Designing a minibinder against the biotinyl-binding domain of pyruvate carboxylase

Our target is the biotinyl-binding domain of pyruvate carboxylase from Bacillus subtilis.

Here is its sequence: KADRTNPSHIAASMPGTVIKVLAEAGTKVNKGDHLMINEAMKMETTVQAPFSGTIKQVHVKNGEPIQTGDLLLEIE

And here is the starting minibinder, 85 residues long: SRREELFRMVEELKEFFRKLKKLVKSEQDKLDIEQFAKMKPKSEEFAEMFLKDSLDYLAFRKEFEESERIKRMISEMEKKIKKLL

Here is the predicted structure of the unmutated complex.
Amino acid sequence: KADRTNPSHIAASMPGTVIKVLAEAGTKVNKGDHLMINEAMKMETTVQAPFSGTIKQVHVKNGEPIQTGDLLLEIE
Amino acid sequence: SRREELFRMVEELKEFFRKLKKLVKSEQDKLDIEQFAKMKPKSEEFAEMFLKDSLDYLAFRKEFEESERIKRMISEMEKKIKKLL
């Protein structure tokens, strides 16, 4: 679902479930900020901002199952 | 034993991810790869899940990887994992 050649697309790297979305569309984030918490392989994992920018869109919600390659967020 | 082979492969795969992280340029890719490199599967079931999820990620990465060297590295690692599974 994510276009990995598009640097704005933040894709899921592993299957799991969204525990909590921390990021909000329209807000500014800094590199390294935690954007969401997922459960993968029976443990919590976090998605961090790979660069500073503004959250353009959030494509998932709490409790949603995800697969490798799913588009999670857009940062511009 | 199968258990010993699984955990040996897990450690080999984690080392492969550490090497791969140094070769990729994107910060997003580095963060993704680091997640796999830090995993500590403690059970046989968890080790099998780790290997399967790693295969999915490596296949996903190959679809957009431009480096022929990195694609070959990934393909060789995939072959080792598939032989065990």
């Amino acid at each position: 679902k994510a276009d990995r050649t598009n640097p704005s697309h933040i894709a899921a790297s592993m299957p799991g479930t969204v525990i909590k979305v921390l990021a909000e569309a329209g807000t500014k984030v800094n590199k390294g900020d935690h954007l969401m918490i997922n459960e993968a392989m029976k443990m919590e994992t976090t998605v961090q901002a790979p660069f500073s920018g503004t959250i353009k869109q959030v494509h998932v919600k709490n409790g949603e199952p995800i697969q490798t390659g799913d588009l999670l967020l857009e940062i511009e | 034993s199968r258990r010993e082979e699984l955990f040996r492969m897990v450690e080999e795969l984690k080392e492969f991810f550490r090497k791969l992280k140094k070769l990729v340029k994107s910060e997003q890719d580095k963060l993704d790869i680091e997640q796999f490199a830090k995993m500590k599967p403690k059970s046989e079931e968890f080790a099998e899940m780790f290997l399967k999820d790693s295969l999915d990620y490596l296949a996903f990465r190959k679809e957009f990887e431009e480096s022929e060297r990195i694609k070959r590295m990934i393909s060789e690692m995939e072959k080792k994992i598939k032989k065990l599974l």

The target site spans strands and loops. It offers a hydrophobic patch of Met14, Pro15, Met41 and Met43, accessible backbone around His9 and Thr46, and positive charges at Arg4, Lys31 and Lys42. The binder meets it with helices 2 and 3 and the loop between them.

Every structure and binding outcome here is a prediction, with no measurement behind it. We compare each mutant with the parent, meaning the best design so far.

1. Q28Y+M49L+D56N is predicted to impair binding severely, so we keep the parent. There, binder Gln28 hydrogen-bonds to the backbone of target His9 and Ala11, binder Met49 rests on target Met41, and binder Asp56 only grazes the surface. The mutant cannot be placed reliably. A bulky tyrosine may disrupt those backbone bonds, but we cannot separate the three mutations.

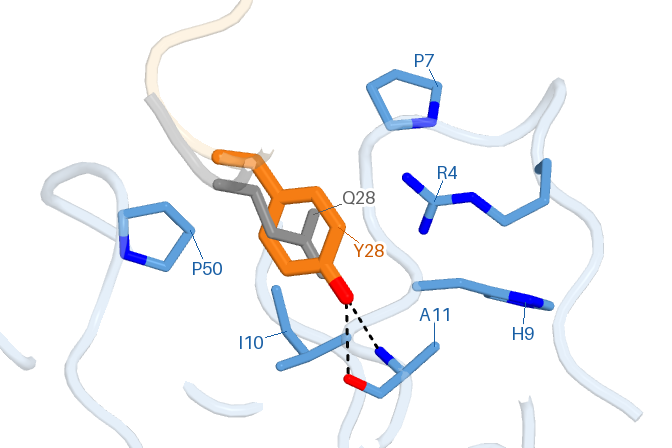
Q28Y with target His9, Ile10, Ala11 and Pro50, showing the old side chain in gray, the new in orange and target residues in blue. Each close-up shows one of several predicted models, with close polar atoms joined by dashes; some don't hold up in repeat predictions, and the text doesn't count them.

2. With F36Q+D53Y, the modelled interaction gets weaker, and the parent stays. On helix 2, Phe36 covers target Ser13 and Met14, whereas glutamine bonds to the Ser13 backbone and leaves Met14. Binder Tyr53 touches target Pro15 and Met41, as the aspartate does. The new hydrogen bond may be poor compensation for lost hydrophobic packing.

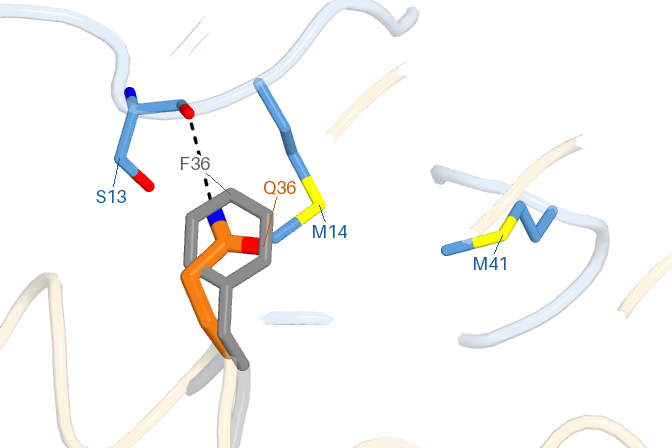
F36Q beside target Ser13, Met14 and Met41.

3. K42R+F64Y is predicted to improve binding, and this mutant becomes the parent. Binder position 42, in the loop, has no lasting target contact as either residue. On helix 3, Tyr64 still lies against target Arg4 and adds a hydrogen bond to it. That makes the new hydroxyl a plausible explanation, although neither mutation is tested alone.

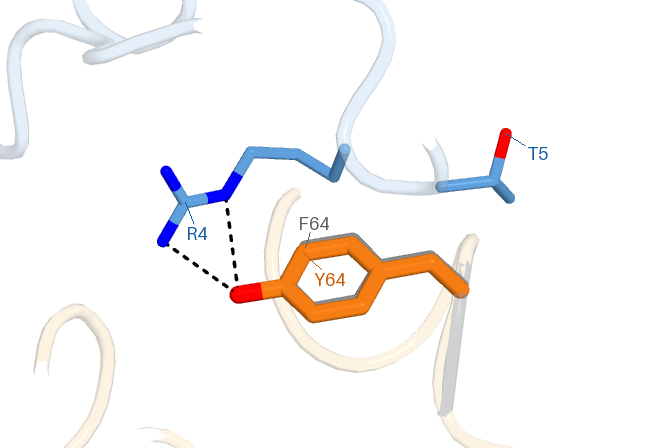
F64Y with target Arg4 and Thr5.

4. F46D+D53F leaves predicted binding about the same and is not kept. Binder position 46 trades packing on target Met41 for a salt bridge to target Lys42, while binder Glu45 loses its own bridge to that lysine. Binder Phe53 takes over the aspartate's contacts with target Pro15 and Met41. Perhaps moving a ring and a charge along helix 3 gains as much as it costs.

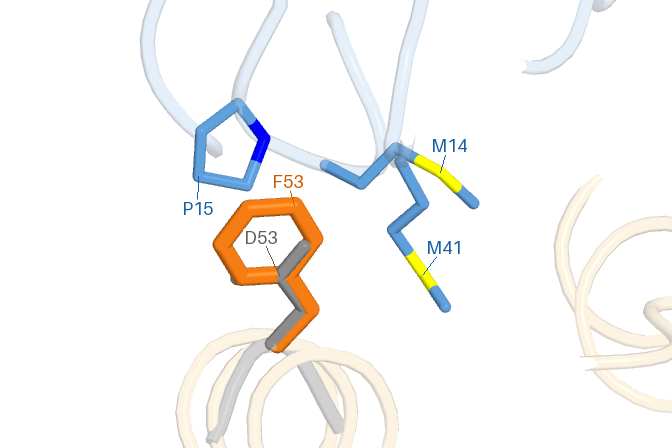
D53F next to target Met14, Pro15 and Met41.

5. The modelled interaction gets much weaker with M39D+F46D+D56S, which we discard. Binder Met39 reaches from the loop to target Met14, Met41 and Met43; aspartate retains only Met41. Binder Asp46 again pairs with target Lys42, and binder position 56 remains marginal. Helix 2 also loses polar contacts with target Arg4. A short, charged side chain among methionines is a likely cause, since it must shed water with little in return.

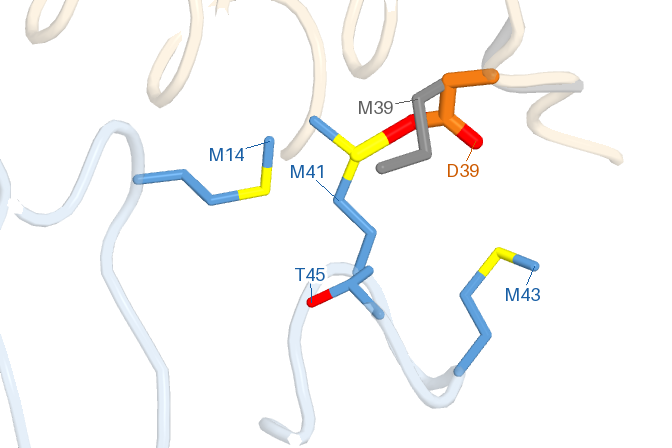
M39D among target Met14, Met41, Met43 and Thr45.

6. E27D+F36M+Y64Q is predicted to impair binding greatly, so the parent stands. Binder Asp27 preserves the salt bridge to target Lys31. But binder Met36 touches only target Met14, where the ring also reaches Ser13 and Met41, and binder Gln64 lacks the tyrosine's hydrogen bond to target Arg4. Exchanging two rigid rings for flexible chains may loosen the fit.

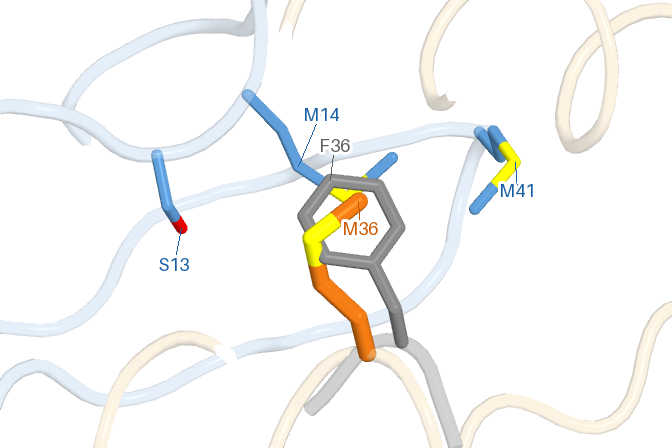
F36M with target Ser13, Met14 and Met41.

7. For F50V+D53Y+Y64W, the modelled interaction gets weaker, and we keep none of it. Binder Val50 still meets target Met41, and binder Tyr53 meets target Pro15 and Met41. Binder Trp64 leans on target Arg4 without a hydrogen bond, while binder Gln28 and Asp29 lose their polar links to that arginine. Either this disturbance or valine's smaller surface could contribute.

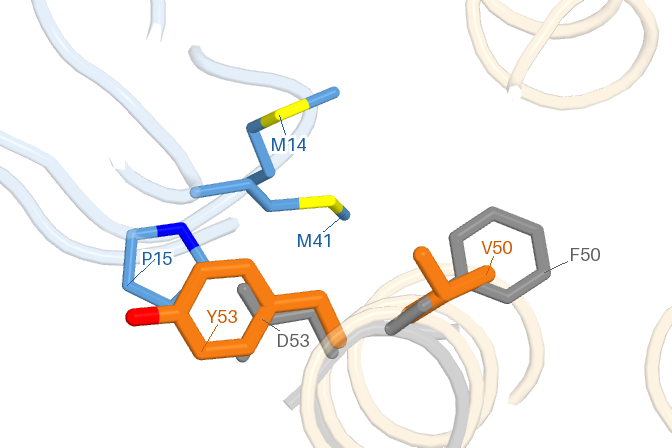
D53Y and F50V near target Met14, Pro15 and Met41.

8. V10A+F46D+D53A makes little difference to predicted binding, and the parent is unchanged. Position 10, on helix 1, lies off the interface. Binder Asp46 swaps target Met41 for a bridge to target Lys42, and binder Ala53 keeps Met41 but loses target Pro15. With salt bridges gained and lost elsewhere, this suggests that the binder can do without the carboxylate at 53.

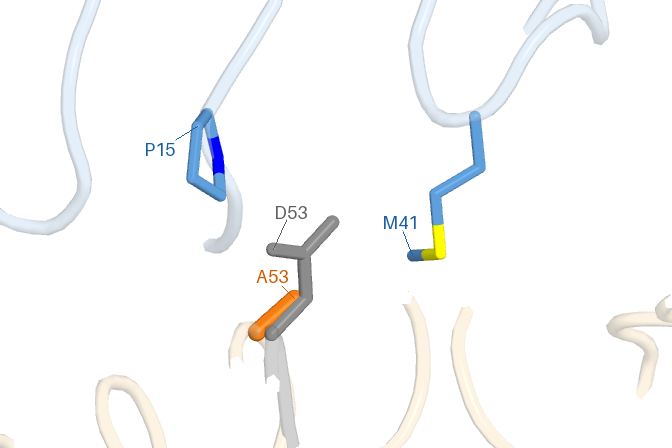
D53A beside target Pro15 and Met41.

9. Q35Y+F36E+F60W is predicted to impair binding sharply and is dropped. In the parent, Gln35 bonds to the backbone of target Thr46, Phe36 covers the hydrophobic patch, and Phe60 fits against target Arg4, Ala11, Thr68 and Gly69. No trustworthy arrangement emerges for the mutant, so we cannot read its contacts. Charge at the patch and extra bulk on either side are both possible causes.

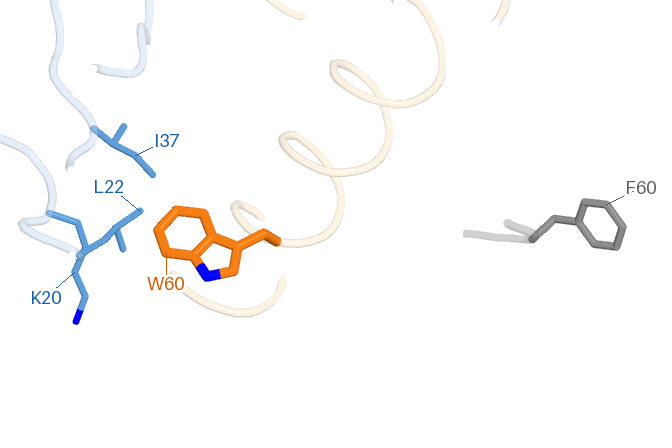
F60W, with the old binder laid onto the new pose and target Lys20, Leu22 and Ile37 drawn.

10. With Q35N+Y64D, the modelled interaction holds roughly steady, and we stay with the parent. Binder Asn35 still bonds to the backbone of target Thr46. Binder Asp64 forms a salt bridge to target Arg4, but binder Asp32 loses its own, and binder Arg61 now sits near that like charge. These effects may cancel, and a ring at 64 appears replaceable.

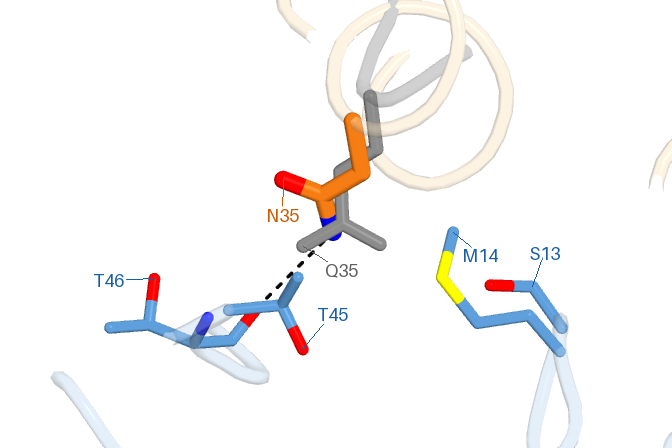
Q35N with target Ser13, Met14, Thr45 and Thr46.

11. F46D+D53F+S67D is predicted to improve binding slightly, giving us a new parent. As in mutant 4, binder Asp46 leaves target Met41 to pair with target Lys42, and binder Phe53 puts a nonpolar ring on target Pro15 and Met41. The only addition is S67D, in a binder loop with no persistent target contact. The contacts do not explain this small advantage.

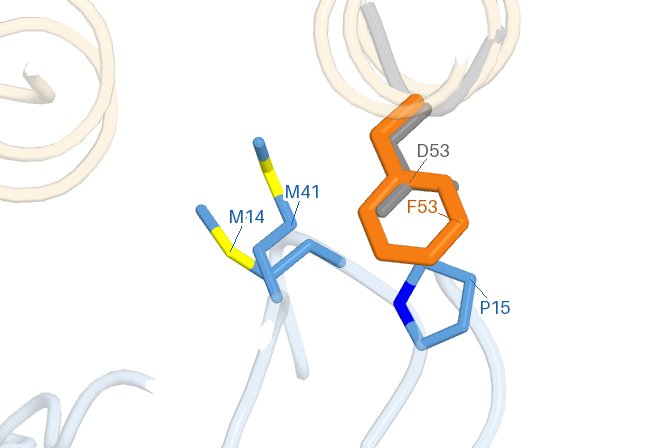
D53F alongside target Met14, Pro15 and Met41.

12. Predicted binding is essentially unchanged by E5R+K38G+E63D, which we do not carry forward. Binder positions 5 and 38 make no sustained contact before or after. At binder position 63, aspartate retains the glutamate's packing and salt bridge with target Arg4, so the shorter acid seems sufficient here.

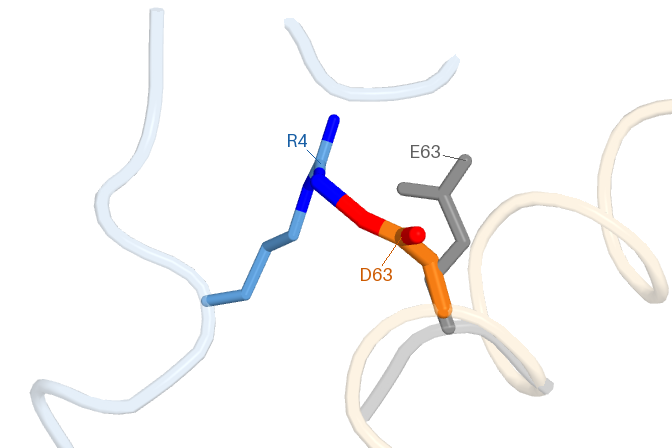
E63D beside target Arg4.

13. F36M+F53L+E63D makes the modelled interaction far weaker, and the parent remains. Binder Met36 keeps target Met14 but loses Ser13, binder Leu53 still touches target Pro15 and Met41, and this time binder Asp63 lets go of target Arg4. Since mutant 12 tolerates E63D, suspicion falls on removing the two rings, especially as mutant 6 also carries F36M.

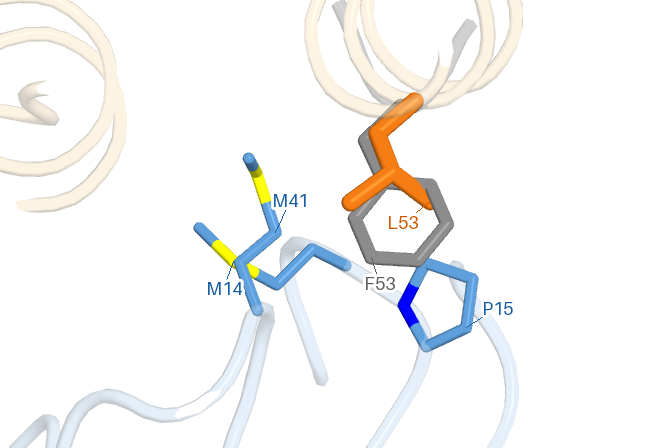
F53L with target Met14, Pro15 and Met41.

14. Y57H+F60Y has no clear effect on predicted binding and is not adopted. Binder His57 stays against target Ser13 and adds a hydrogen bond to its backbone. Binder Tyr60 keeps the packing on target Arg4, Thr68 and Gly69 and gains a backbone hydrogen bond with Arg4. Meanwhile, binder Met39 loses target Met43 and binder Met49 loses target Met41, which may offset the polar gains.

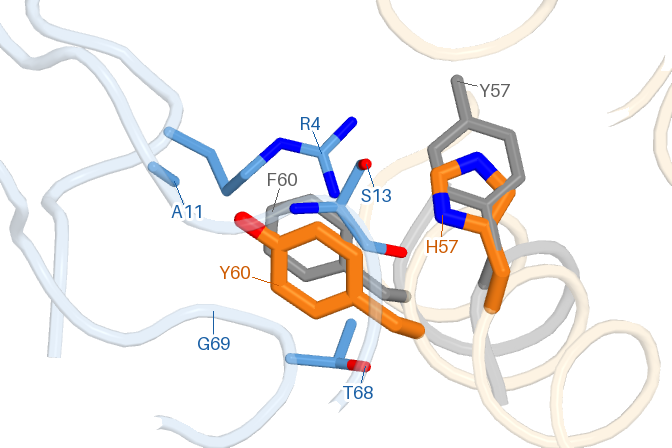
F60Y and Y57H with target Arg4, Ala11, Ser13, Thr68 and Gly69.

15. E27L+D32Q+F53Y is predicted to impair binding, so we set it aside. Binder Leu27 still touches target Lys31 and Pro50 but cannot form the glutamate's salt bridge. Binder Gln32 gains a bond to the backbone of target Ala11, and binder Tyr53 keeps the phenylalanine's partners. Binder Met39, however, loses target Met41 and Met43. Both the missing charge pair and the lost packing could matter.

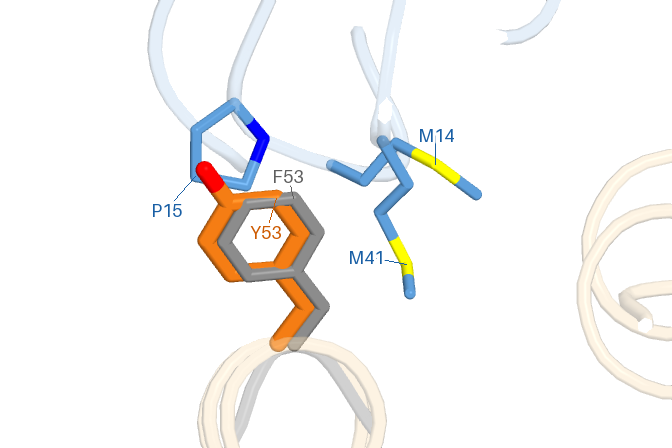
F53Y near target Met14, Pro15 and Met41.

16. With V10A+I33F+R61M, the modelled interaction gets stronger, and we take this as the parent. None of these positions, one on each helix, holds a target contact before or after. Yet binder Gln35 now packs against target Thr45, binder Phe53 reaches target Met14, and binder Phe60 reaches target Ala11. The helices may settle differently, though we cannot say which mutation is responsible.

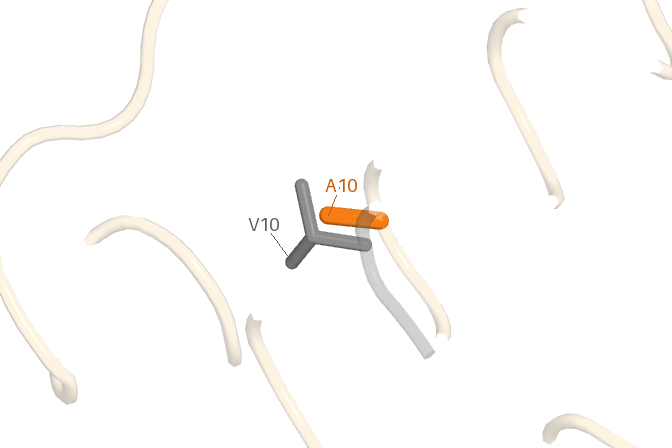
V10A, with no target residue close enough to be drawn.

17. K19R+Q28N+Q35N leaves predicted binding about level, and the parent stays. Binder position 19 is off the interface. Binder Asn28 keeps a bond to the backbone of target Pro7, loses target His9 and Ile10, and gains a backbone hydrogen bond with target Arg4. Binder Asn35 only brushes target Thr46, where glutamine bonds. New packing by binder Tyr57 and Phe60 may compensate for the shorter amides.

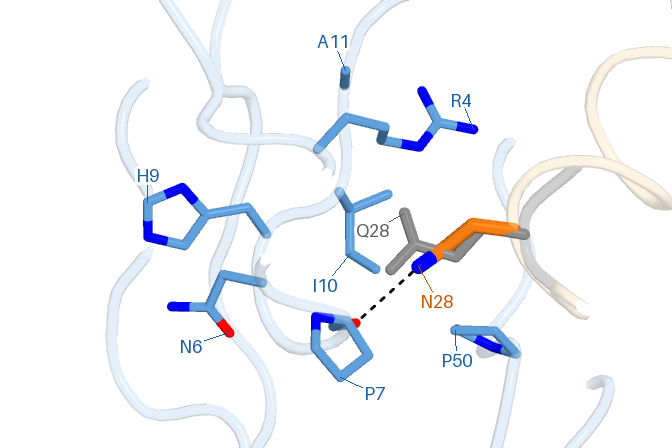
Q28N with target Arg4, Pro7, His9, Ile10 and Pro50.

18. Q28N+M49E+Y64Q is predicted to impair binding and is left behind. Binder Asn28 retains the bonds to the backbone of target Pro7 and His9 but loses Ile10. Binder Gln64 stays on target Arg4 and bonds to its backbone. Binder Glu49 still touches target Met41, now bringing a charge to a nonpolar partner. That mismatch is a reasonable suspect, though Y64Q may also contribute.

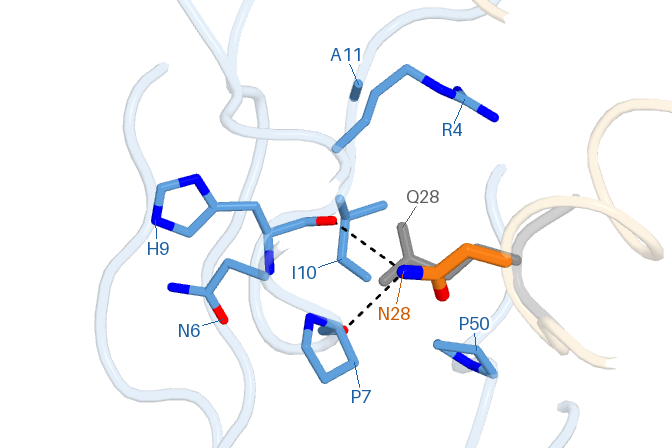
Q28N beside target Pro7, His9, Ile10 and Pro50.

19. The modelled interaction gets weaker with F53N+S54V+M61K, and we retain the parent. Binder Phe53 spans target Met14, Pro15 and Met41, whereas asparagine reaches only Pro15, and binder Phe50 also loses Met41. Binder positions 54 and 61 have no stable target contact either way. Poorer coverage of the patch is the simplest reading, though indirect effects remain possible.

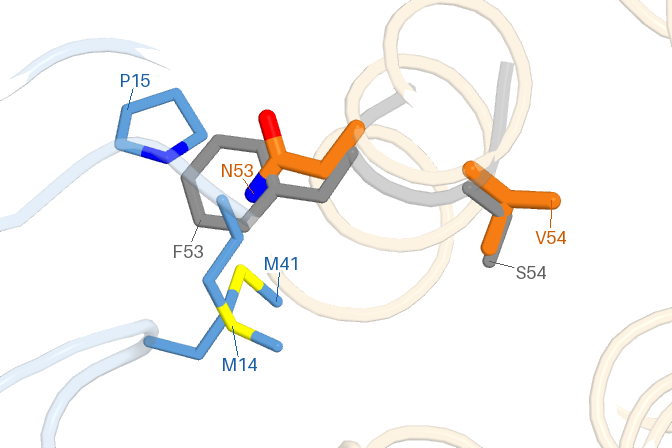
F53N and S54V with target Met14, Pro15 and Met41.

The best design is therefore mutant 16, which is predicted to bind far better than the start and carries V10A+I33F+K42R+F46D+D53F+R61M+F64Y+S67D.

Here is its sequence: SRREELFRMAEELKEFFRKLKKLVKSEQDKLDFEQFAKMKPRSEEDAEMFLKFSLDYLAFMKEYEEDERIKRMISEMEKKIKKLL

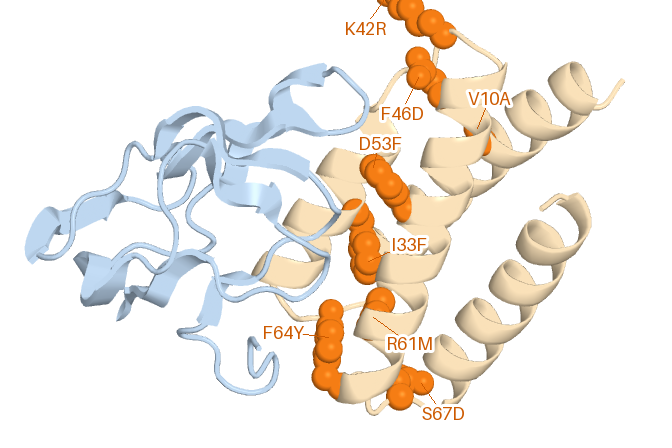
The whole final complex, with the target in pale blue, the binder in pale orange and side chains that differ from the start as orange spheres.

So what does this target want? The predictions favor a broad nonpolar cover over its methionine patch, supplied by binder Phe36, Met39, Met49, Phe50 and Phe53. Beside that, binder Tyr57 rests on target Ser13, binder Phe60 on target Arg4, Ala11, Thr68 and Gly69, and binder Leu31 on target Gln48 and Pro50.

Around this core, they favor amides at binder positions 28 and 35 to meet the target backbone, with glutamine in the best design and asparagine sometimes tolerated. Acids answer the positive charges: binder Glu27 pairs with target Lys31, and binder Asp29 and Asp32 with target Arg4. Binder Tyr64 lies against that arginine too, although aspartate can serve there. Positions without target contacts also deserve attention, as mutant 16 shows.

The predictions argue against replacing binder Phe36, putting acids at 39 or 49, or placing tyrosine at 28, 35 or 53. Those mutations always come with others, so each warning is an inference. Across the series, extra hydrogen bonds bring no predicted gain when packing on the target's methionines is lost along the way.